User: The target is the KH-like domain of the GTPase Der from Levilactobacillus brevis: KRVQSATLNDVVMDAIALNPTPSDNGKRLRVYYATQVAIAPPTFVVFVNDPKMMHFSYERFLENQIREHFDFEGTPIHLIERARK

The starting antibody Fv is: VH: QVQLVESGGGVVRPGRSLRLSCAASGFTFSSYEMNWVRQAPGKGLEWVAYILDKGNTKYYRDSVKGRFTISRDDSKNTLYLQMNSLRTEDTAVYYCARMNSSPGLRGIHYYYLDVWGLGTTVTVSS VL: DIVMTQSPLSLSVTPGEPASISCRSSQSLVDFLGKNILDWYLQKPGHSPQLLIYLASKRHSGVPDRFSGSGSGTEYTLKISRVEAEDVGVYYCMQNLRKPFTFGQGTKLEIK

The predicted pose of the binder on its target:
Amino acid sequence: KRVQSATLNDVVMDAIALNPTPSDNGKRLRVYYATQVAIAPPTFVVFVNDPKMMHFSYERFLENQIREHFDFEGTPIHLIERARK
Amino acid sequence: QVQLVESGGGVVRPGRSLRLSCAASGFTFSSYEMNWVRQAPGKGLEWVAYILDKGNTKYYRDSVKGRFTISRDDSKNTLYLQMNSLRTEDTAVYYCARMNSSPGLRGIHYYYLDVWGLGTTVTVSS
Amino acid sequence: DIVMTQSPLSLSVTPGEPASISCRSSQSLVDFLGKNILDWYLQKPGHSPQLLIYLASKRHSGVPDRFSGSGSGTEYTLKISRVEAEDVGVYYCMQNLRKPFTFGQGTKLEIK
């Protein structure tokens, strides 16, 4: 199953509106955009300023938002953070 | 009652492989993230890897990346650790541990290792 | 990686007396919602570890109320109000805020 990029980005931005991204010493994890890069299992890349700033619980929150919105219940999904060049 | 039992440990030479198993009982195994934690003789605890409850998301400590593979078979209620290219520094008791969670606000969850197995010993020596 | 440093590394306590164990992290363990992502585990001699405290201060089911946890940011404390013989073992703090998850080096508690 492949999702549309525009819809994926809306889901991610809605999740961030619900829970702002982590910040560390005044620097905030910024999410630039997300894309789906595989379908078996569904794999999503979130491009950020610094992947090392991700918190385990926040990453799990984002995964669950994607899983719920696109109805991937019971299906493994992968979420990957990468730095935007 | 909730229980985790590891097996598959042994004595092997460097460069060899071992596969550890962790048999789970008394809970819905497929609903829990699982971890491997190890303890070298006379040393403290060291986290090794986790696998999420949906089967494909895995994460490893750097020193074992590319050599160890965590996996699970939910139909058998079993967690695995395939250990390849073993080194003497991998010598340890290996524990499997269940990761439980508590809900927080706005869909956030908090995690902790609430059930630990009995451990299985891996000795890597020449 | 977040380095977790415990002190003292060992202590001897007379039964009935209090004990206090500190854990310091190299980075704040406060998450984006203000929670302290710090757990305490006890490994009794010859046994596997067991969970005592999670979220810095929440007692796991079945843990006696003489155990309490406190702290925030980078400094955390586990207290035992009246040490009993069954409390002997090695205590570890652990963080799962950021990957990789890390433990402190352990604090050995002995009875005098």
């Amino acid at each position: 199953k492949r999702v549309q990029s525009a819809t994926l980005n809306d889901v991610v931005m809605d999740a961030i509106a619900l829970n702002p991204t982590p910040s560390d010493n005044g620097k905030r994890l910024r999410v630039y955009y997300a894309t789906q890069v595989a379908i078996a299992p569904p794999t999503f890349v979130v491009f950020v300023n610094d992947p090392k700033m991700m918190h385990f619980s926040y990453e799990r929150f984002l995964e669950n938002q994607i899983r719920e919105h696109f109805d991937f219940e019971g299906t493994p999904i992968h979420l990957i953070e990468r730095a935007r060049k | 009652q909730v229980q985790l039992v590891e097996s598959g440990g042994g004595v092997v030479r460097p460069g060899r492989s071992l596969r550890l198993s962790c048999a789970a009982s008394g809970f819905t195994f497929s609903s829990y993230e699982m971890n491997w934690v190890r303890q070298a003789p006379g040393k403290g605890l060291e986290w090794v890897a986790y696998i999420l409850d949906k089967g494909n998301t895995k994460y490893y400590r750097d020193s074992v990346k590319g050599r160890f593979t965590i996996s699970r078979d939910d139909s058998k209620n079993t967690l695995y650790l395939q250990m390849n290219s073993l080194r003497t520094e991998d010598t340890a008791v290996y524990y499997c541990a269940r990761m439980n969670s508590s809900p927080g606000l706005r869909g956030i969850h908090y995690y902790y290792l609430d059930v630990w197995g009995l451990g299985t010993t891996v000795t890597v020596s020449s | 990686d977040i380095v977790m440093t415990q002190s003292p590394l060992s202590l001897s306590v007379t039964p009935g007396e209090p004990a206090s164990i500190s854990c310091r992290s190299s980075q704040s363990l406060v998450d984006f919602l203000g929670k302290n992502i710090l757990d305490w585990y006890l490994q009794k001699p010859g046994h596997s570890p067991q969970l005592l405290i999670y979220l810095a201060s929440k007692r796991h089911s079945g843990v006696p109320d003489r155990f309490s946890g406190s702290g925030s940011g980078t400094e955390y404390t586990l207290k035992i109000s009246r040490v009993e013989a069954e409390d002997v073992g090695v205590y570890y703090c652990m963080q799962n805020l950021r990957k990789p998850f890390t433990f402190g080096q352990g604090t050995k508690l002995e009875i005098k």

Where do they meet?

Expert: The site centres on the target helix bearing Phe56, Arg60 and Phe61. Antibody residues are marked HC or LC for heavy or light chain and numbered sequentially along each; unmarked residues belong to the target.

Phe56 is surrounded by HC Tyr50, HC Met99, HC Tyr111, LC Lys99 and LC Phe101, while Arg60 forms salt bridges with HC Glu33 and HC Asp53. Farther out, CDR-H2 reaches Pro76, CDR-H3 reaches Asn19 and CDR-L3 reaches Asp24.

All structures and binding effects here are computed, not measured. Each design is compared with the template, the best design so far.

User: What happens with the replacements HC K54G, HC N56V and LC R98L?

Expert: The modelled interface improves slightly, and this becomes the template. HC Val56 keeps the packing against Pro41 and Pro76, nonpolar rings that suit valine, and adds His78. HC Gly54 largely lets go of Pro76. LC Leu98 rests against His55, giving up a salt bridge to Asp24 and a hydrogen bond to the Lys52 backbone. Gains and losses may nearly cancel.

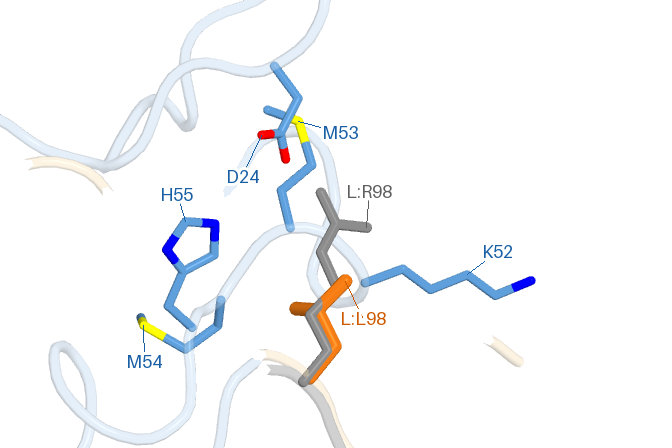
LC R98L beside target Asp24, Lys52 and His55, with the old side chain gray, the new one orange and the target's residues blue. In every panel, a dashed line is a polar contact in that particular model; the text goes by what most predictions agree on, which may be fewer bonds.

User: And HC Y50F, HC G54L and HC T57H?

Expert: They are predicted to diminish binding, so the template stays. HC Phe50 still meets Phe56, and HC Leu54 gains packing from Gly74 to Pro76. However, HC His57 trades a hydrogen bond to the Ile77 backbone for one to Glu63, and HC Val56 loses His78. The larger side chains may shift CDR-H2 out of register.

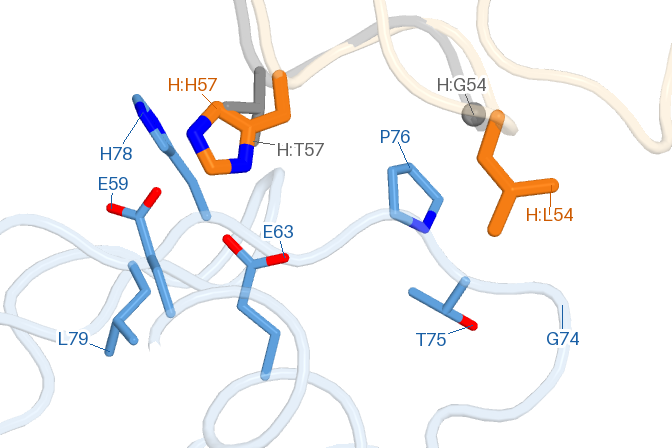
HC T57H and HC G54L near target Glu63, Pro76 and His78.

User: What about LC N96W, LC K99W and LC F101L?

Expert: This design is far less likely to bind, by the model. Both tryptophans reach Phe56, but the LC Lys99 salt bridge to Glu59 disappears, and LC Leu101 makes no lasting contact where phenylalanine met Phe56. HC Tyr111 also loses its packing against Ser57 and Arg60. Redistributing bulk in CDR-L3 probably distorts the pocket around Phe56.

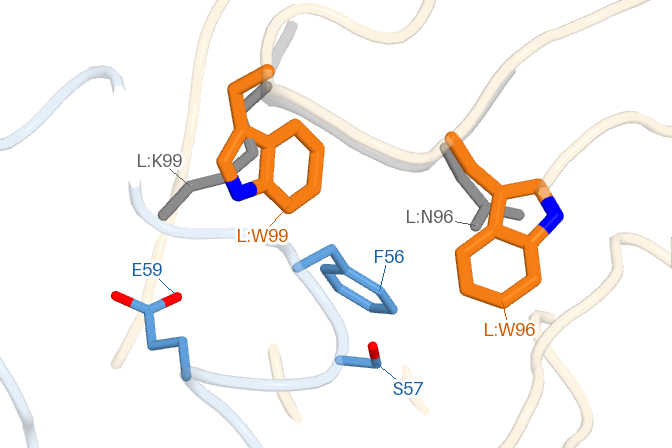
LC K99W and LC N96W with target Phe56, Ser57 and Glu59.

User: How do HC H109Q, HC Y111L and LC F32W fare?

Expert: The modelled interface deteriorates sharply. HC Leu111 lacks the tyrosine's contact with Ser57, LC Trp32 leaves Asn19 for His55 and Ser57, and HC position 109 remains peripheral. Arg60 loses its salt bridge with HC Asp53 and its packing against HC Glu33 and HC Leu52. Changing the aromatics seems to unsettle the hold on the helix.

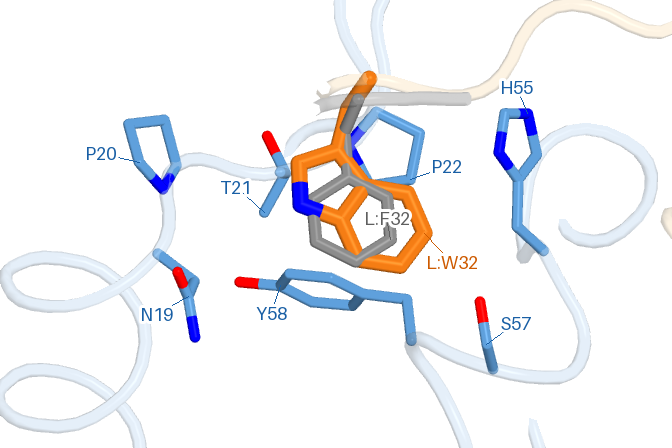
LC F32W among target Asn19, Pro22, His55 and Tyr58.

User: What do HC I108V and LC L98K do?

Expert: The pair is predicted to boost binding, and both enter the template. LC Lys98 restores the salt bridge to Asp24 while lying against Met53 and His55, so it offers both arginine's charge and leucine's packing. HC Val108 keeps Phe61 and releases Asn19. Lysine is a plausible source of the gain, though neither replacement appears alone.

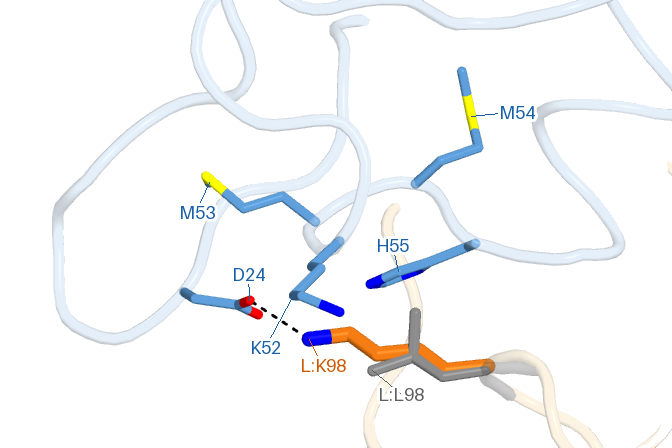
LC L98K with target Asp24, Met53 and His55.

User: Suppose the replacements are HC E33D, HC Y50I and HC R106V?

Expert: Predicted binding is about the same, and the template is kept. HC Asp33 still pairs with Arg60, and HC Ile50 still meets Phe56. HC Val106 lacks arginine's side-chain hydrogen bonds but retains the Leu18 packing and its own backbone bond to Asn19. Each position apparently keeps enough of its role.

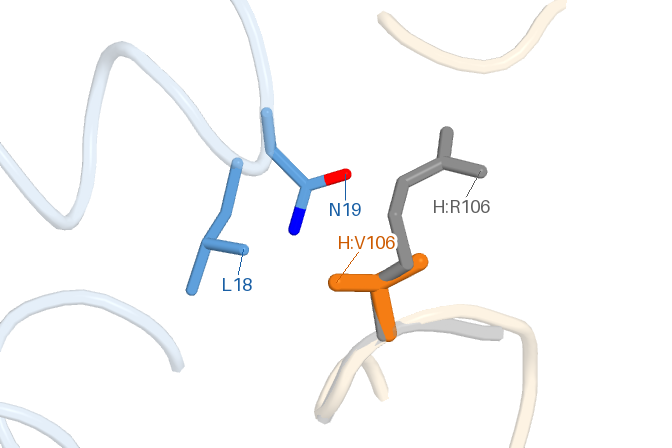
HC R106V beside target Leu18 and Asn19.

User: And HC M99Y with LC V30L?

Expert: That combination is predicted to destabilize the complex. HC Tyr99 contacts Phe56 as methionine does, and LC Leu30, like valine, only grazes His55. Nearby, packing is lost between HC Glu33 and Arg60, HC Leu52 and Phe56, and HC Tyr111 and Ser57. A rigid ring may crowd a space that flexible methionine fits.

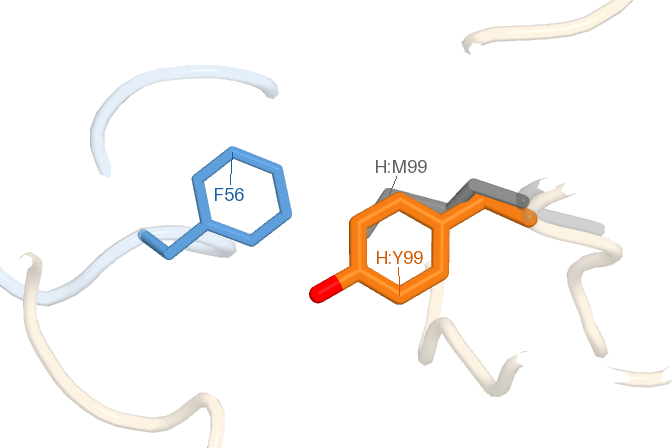
HC M99Y next to target Phe56.

User: What comes of HC E33I, HC D53E and LC N96T?

Expert: The design is more likely to bind, by the model, and becomes the template. HC Ile33 gives up a salt bridge with Arg60 to pack against Phe56, although HC Leu52 loses that ring. HC Glu53 maintains the other bridge to Arg60, and LC Thr96 stays marginal. One acidic partner may be enough for Arg60, leaving room for a hydrophobic residue beside Phe56.

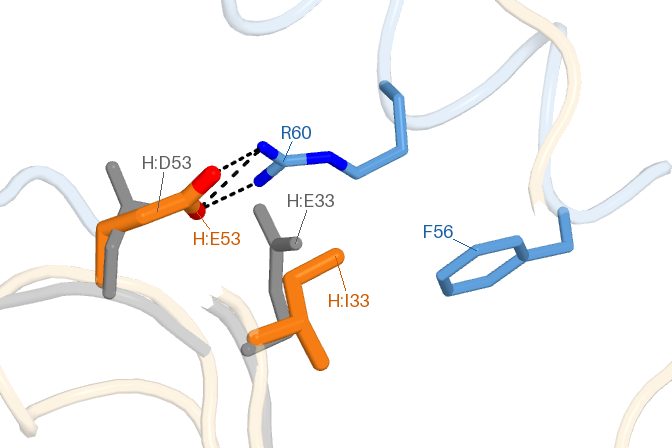
HC E33I and HC D53E with target Phe56 and Arg60.

User: How about HC G107V, HC V108Y and LC L97H?

Expert: The modelled interface deteriorates. HC Tyr108 extends beyond Phe61 to Ser57 and Tyr58, LC His97 adds a hydrogen bond to His55, and HC Val107 hardly engages the target. Against that, HC Ile33 loses Phe56, and hydrogen bonds from HC Thr57 to His78 and from the HC Arg106 side chain to Asn19 vanish. Extra bulk in CDR-H3 may displace more useful contacts.

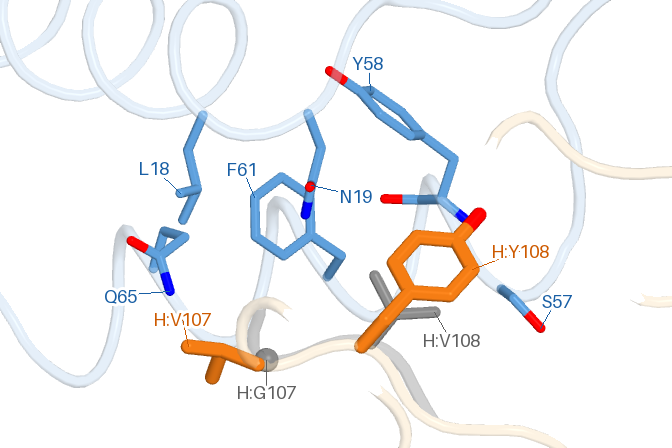
HC V108Y and HC G107V near target Ser57, Tyr58, Phe61 and Gln65.

User: What follows from HC E53Y, HC R106S and LC L33Q?

Expert: Predicted binding holds roughly level, so none is carried forward. HC Tyr53 forfeits the salt bridge to Arg60. HC Ser106 keeps the Leu18 packing and the backbone bond to Asn19, and LC Gln33 gains a hydrogen bond to Asn19. Either that compensates, or the salt bridge contributes less than one might expect.

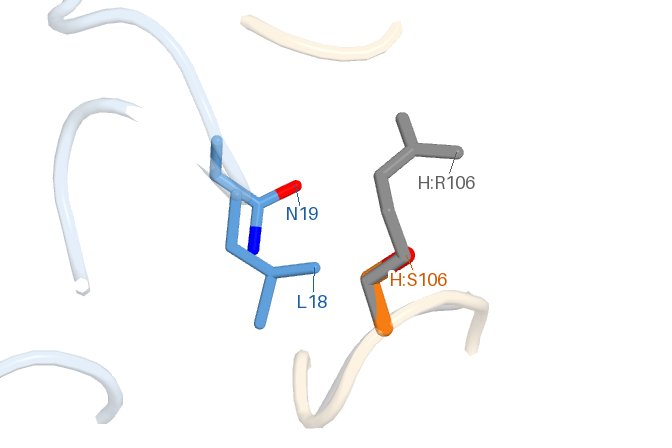
HC R106S alongside target Leu18 and Asn19.

User: And HC T57N, HC Y111M and LC T96Y?

Expert: These are predicted to diminish binding. HC Asn57 adds hydrogen bonds to Glu63 and the Ile77 backbone, and LC Tyr96 reaches Phe56. But HC Met111 retains only packing against Arg60, and both HC Ile33 and HC Met99 come away from Phe56. Polar gains at the edge seem unable to repay a loosened core.

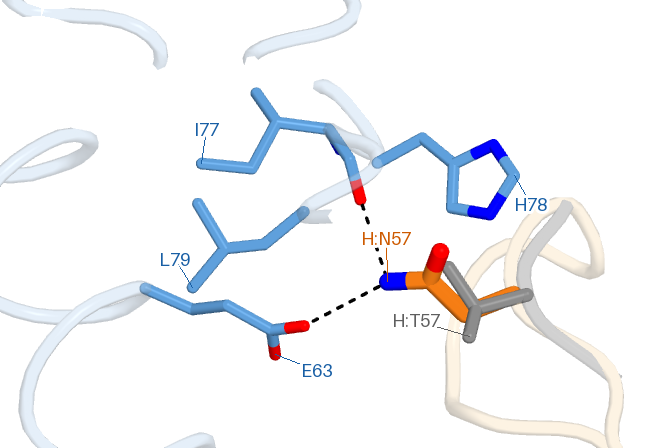
HC T57N with target Glu63, Ile77 and His78.

User: What is the effect of HC L52A and HC R106G?

Expert: The complex is predicted to be about as stable, and the template stands. HC Ala52 loses most of leucine's contact with Arg60, while HC Gly106 keeps only the backbone bond to Asn19. That bond survives with valine, serine and glycine, suggesting that the main chain matters more here than the side chain.

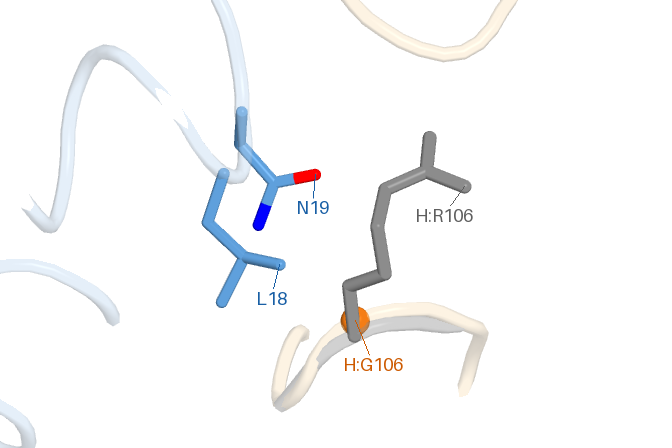
HC R106G near target Leu18 and Asn19.

User: What about LC D31Q, LC L97Y and LC K99Y?

Expert: They are predicted to destabilize the complex severely. LC Tyr99 has no stable contact, whereas lysine both lies against Phe56 and pairs with Glu59. Arg60 loses its polar links to HC Glu53 and HC Tyr111, and HC Ile33 leaves Phe56. LC Tyr97 adds hydrogen bonds to Asp24 and His55, and LC Gln31 stays on the fringe. As with tryptophan, an aromatic in place of LC Lys99 is a likely culprit.

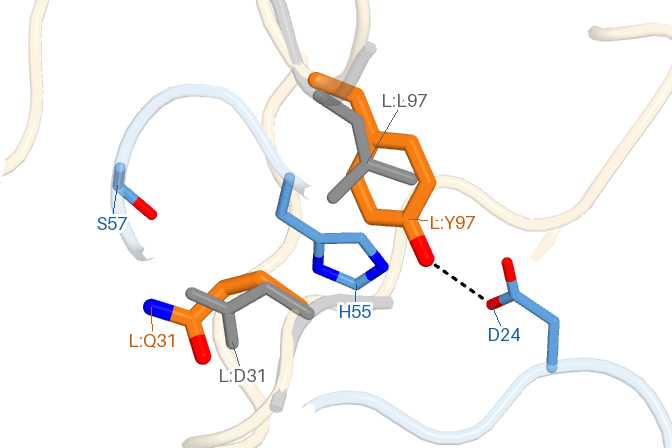
LC L97Y and LC D31Q beside target Asp24, His55 and Ser57.

User: How does HC V56F with LC K98Q compare?

Expert: By the model, it is less likely to bind. HC Phe56 keeps both prolines but misses His78. Neutral LC Gln98 cannot form the salt bridge to Asp24 and merely brushes Met53 and His55, while LC Phe32 loses Pro22. This fits a role for the lysine's charge and packing, without isolating it.

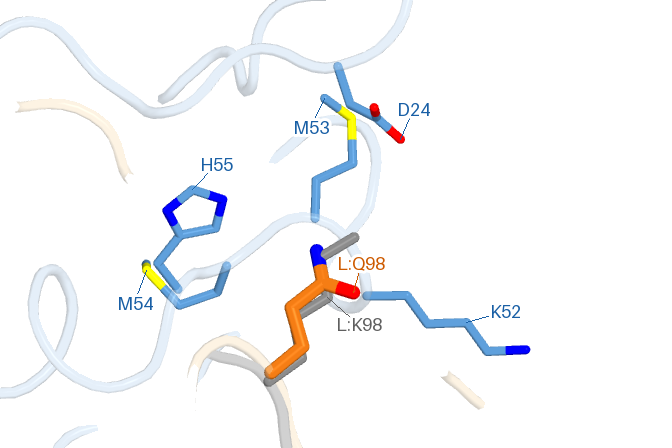
LC K98Q among target Asp24, Met53 and His55.

User: And HC V56Y, HC V108Y and HC Y111A?

Expert: The modelled interface deteriorates greatly. HC Ala111 touches Phe56 but cannot span Ser57 and Arg60. HC Tyr108 reaches those two, apparently without making up for the missing ring. HC Tyr56 also loses His78, HC Leu52 leaves Arg60, and HC Arg106 shifts from Leu18 toward Phe61, suggesting a rearranged CDR-H3.

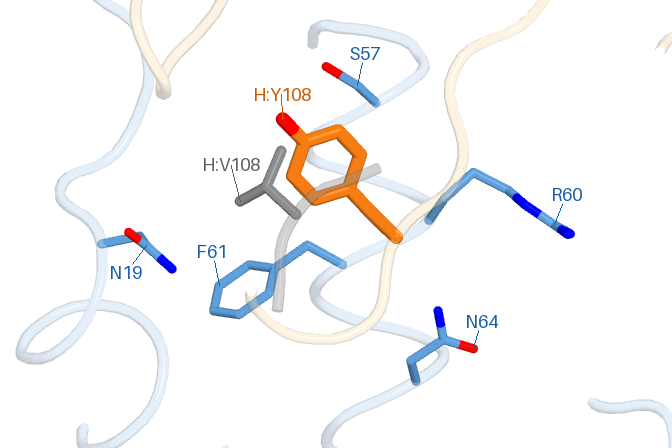
HC V108Y with target Ser57, Arg60 and Phe61.

User: What happens with HC V56Q and HC Y111W?

Expert: Predicted binding is essentially unchanged, and the template remains. HC Trp111 covers Phe56 and Arg60, though without tyrosine's Ser57 contact or hydrogen bond, so another large aromatic seems acceptable. HC Gln56 keeps the prolines and loses His78. Other contacts go too, including the HC Glu53 salt bridge, and the contacts do not explain why this costs so little.

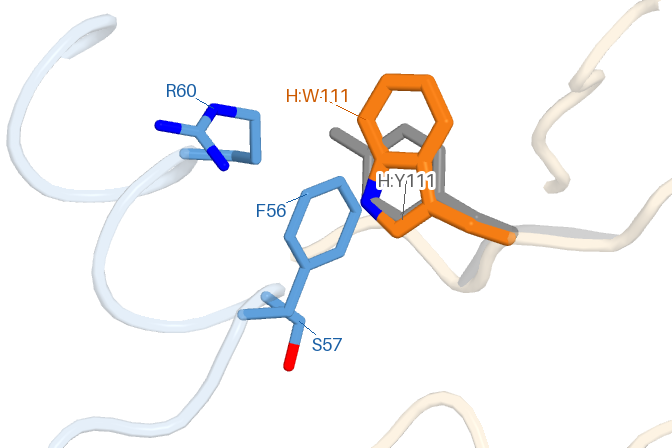
HC Y111W against target Phe56, Ser57 and Arg60.

User: Which design is best overall?

Expert: The current template, which differs from the start by HC E33I, HC D53E, HC K54G, HC N56V, HC I108V, LC N96T and LC R98K. By the model, it is far more likely to bind than the start, and its interface is predicted with confidence.

Its sequence is: VH: QVQLVESGGGVVRPGRSLRLSCAASGFTFSSYIMNWVRQAPGKGLEWVAYILEGGVTKYYRDSVKGRFTISRDDSKNTLYLQMNSLRTEDTAVYYCARMNSSPGLRGVHYYYLDVWGLGTTVTVSS VL: DIVMTQSPLSLSVTPGEPASISCRSSQSLVDFLGKNILDWYLQKPGHSPQLLIYLASKRHSGVPDRFSGSGSGTEYTLKISRVEAEDVGVYYCMQTLKKPFTFGQGTKLEIK

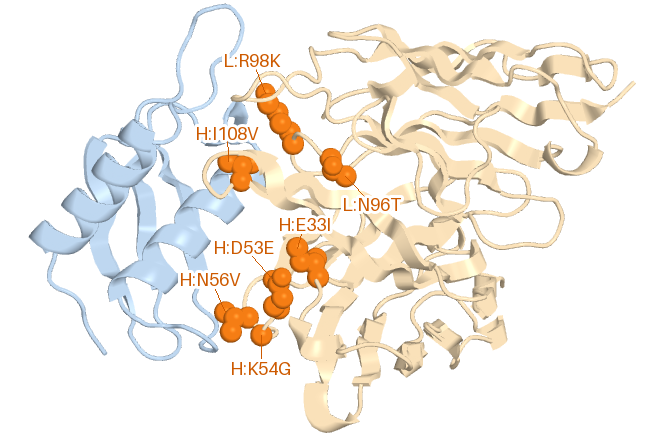
The whole final complex, with the target pale blue, the binder pale orange and side chains that differ from the start as orange spheres.

User: What does this target want from a binder?

Expert: The predictions favor a hydrophobic pocket around Phe56, built from HC Ile33, HC Tyr50, HC Met99 and LC Phe101, with a large aromatic at HC position 111 spanning Phe56 and Arg60. In CDR-L3, they favor LC Lys98 and LC Lys99, which combine packing with salt bridges to Asp24 and Glu59, beside the backbone bond from LC Leu97 to Phe56. Compact side chains suit the flanks, with HC Val56 against the prolines and HC Val108 against Phe61. HC Glu53 pairs with Arg60, but it appears replaceable, as do HC Leu52 and HC Arg106.

Because replacements come in groups, these preferences are inferences. The predictions argue against aromatics at LC positions 96 and 99, tyrosine at HC positions 99 and 108, and removing the ring at HC position 111. They also disfavor gaining peripheral hydrogen bonds at the expense of packing around Phe56.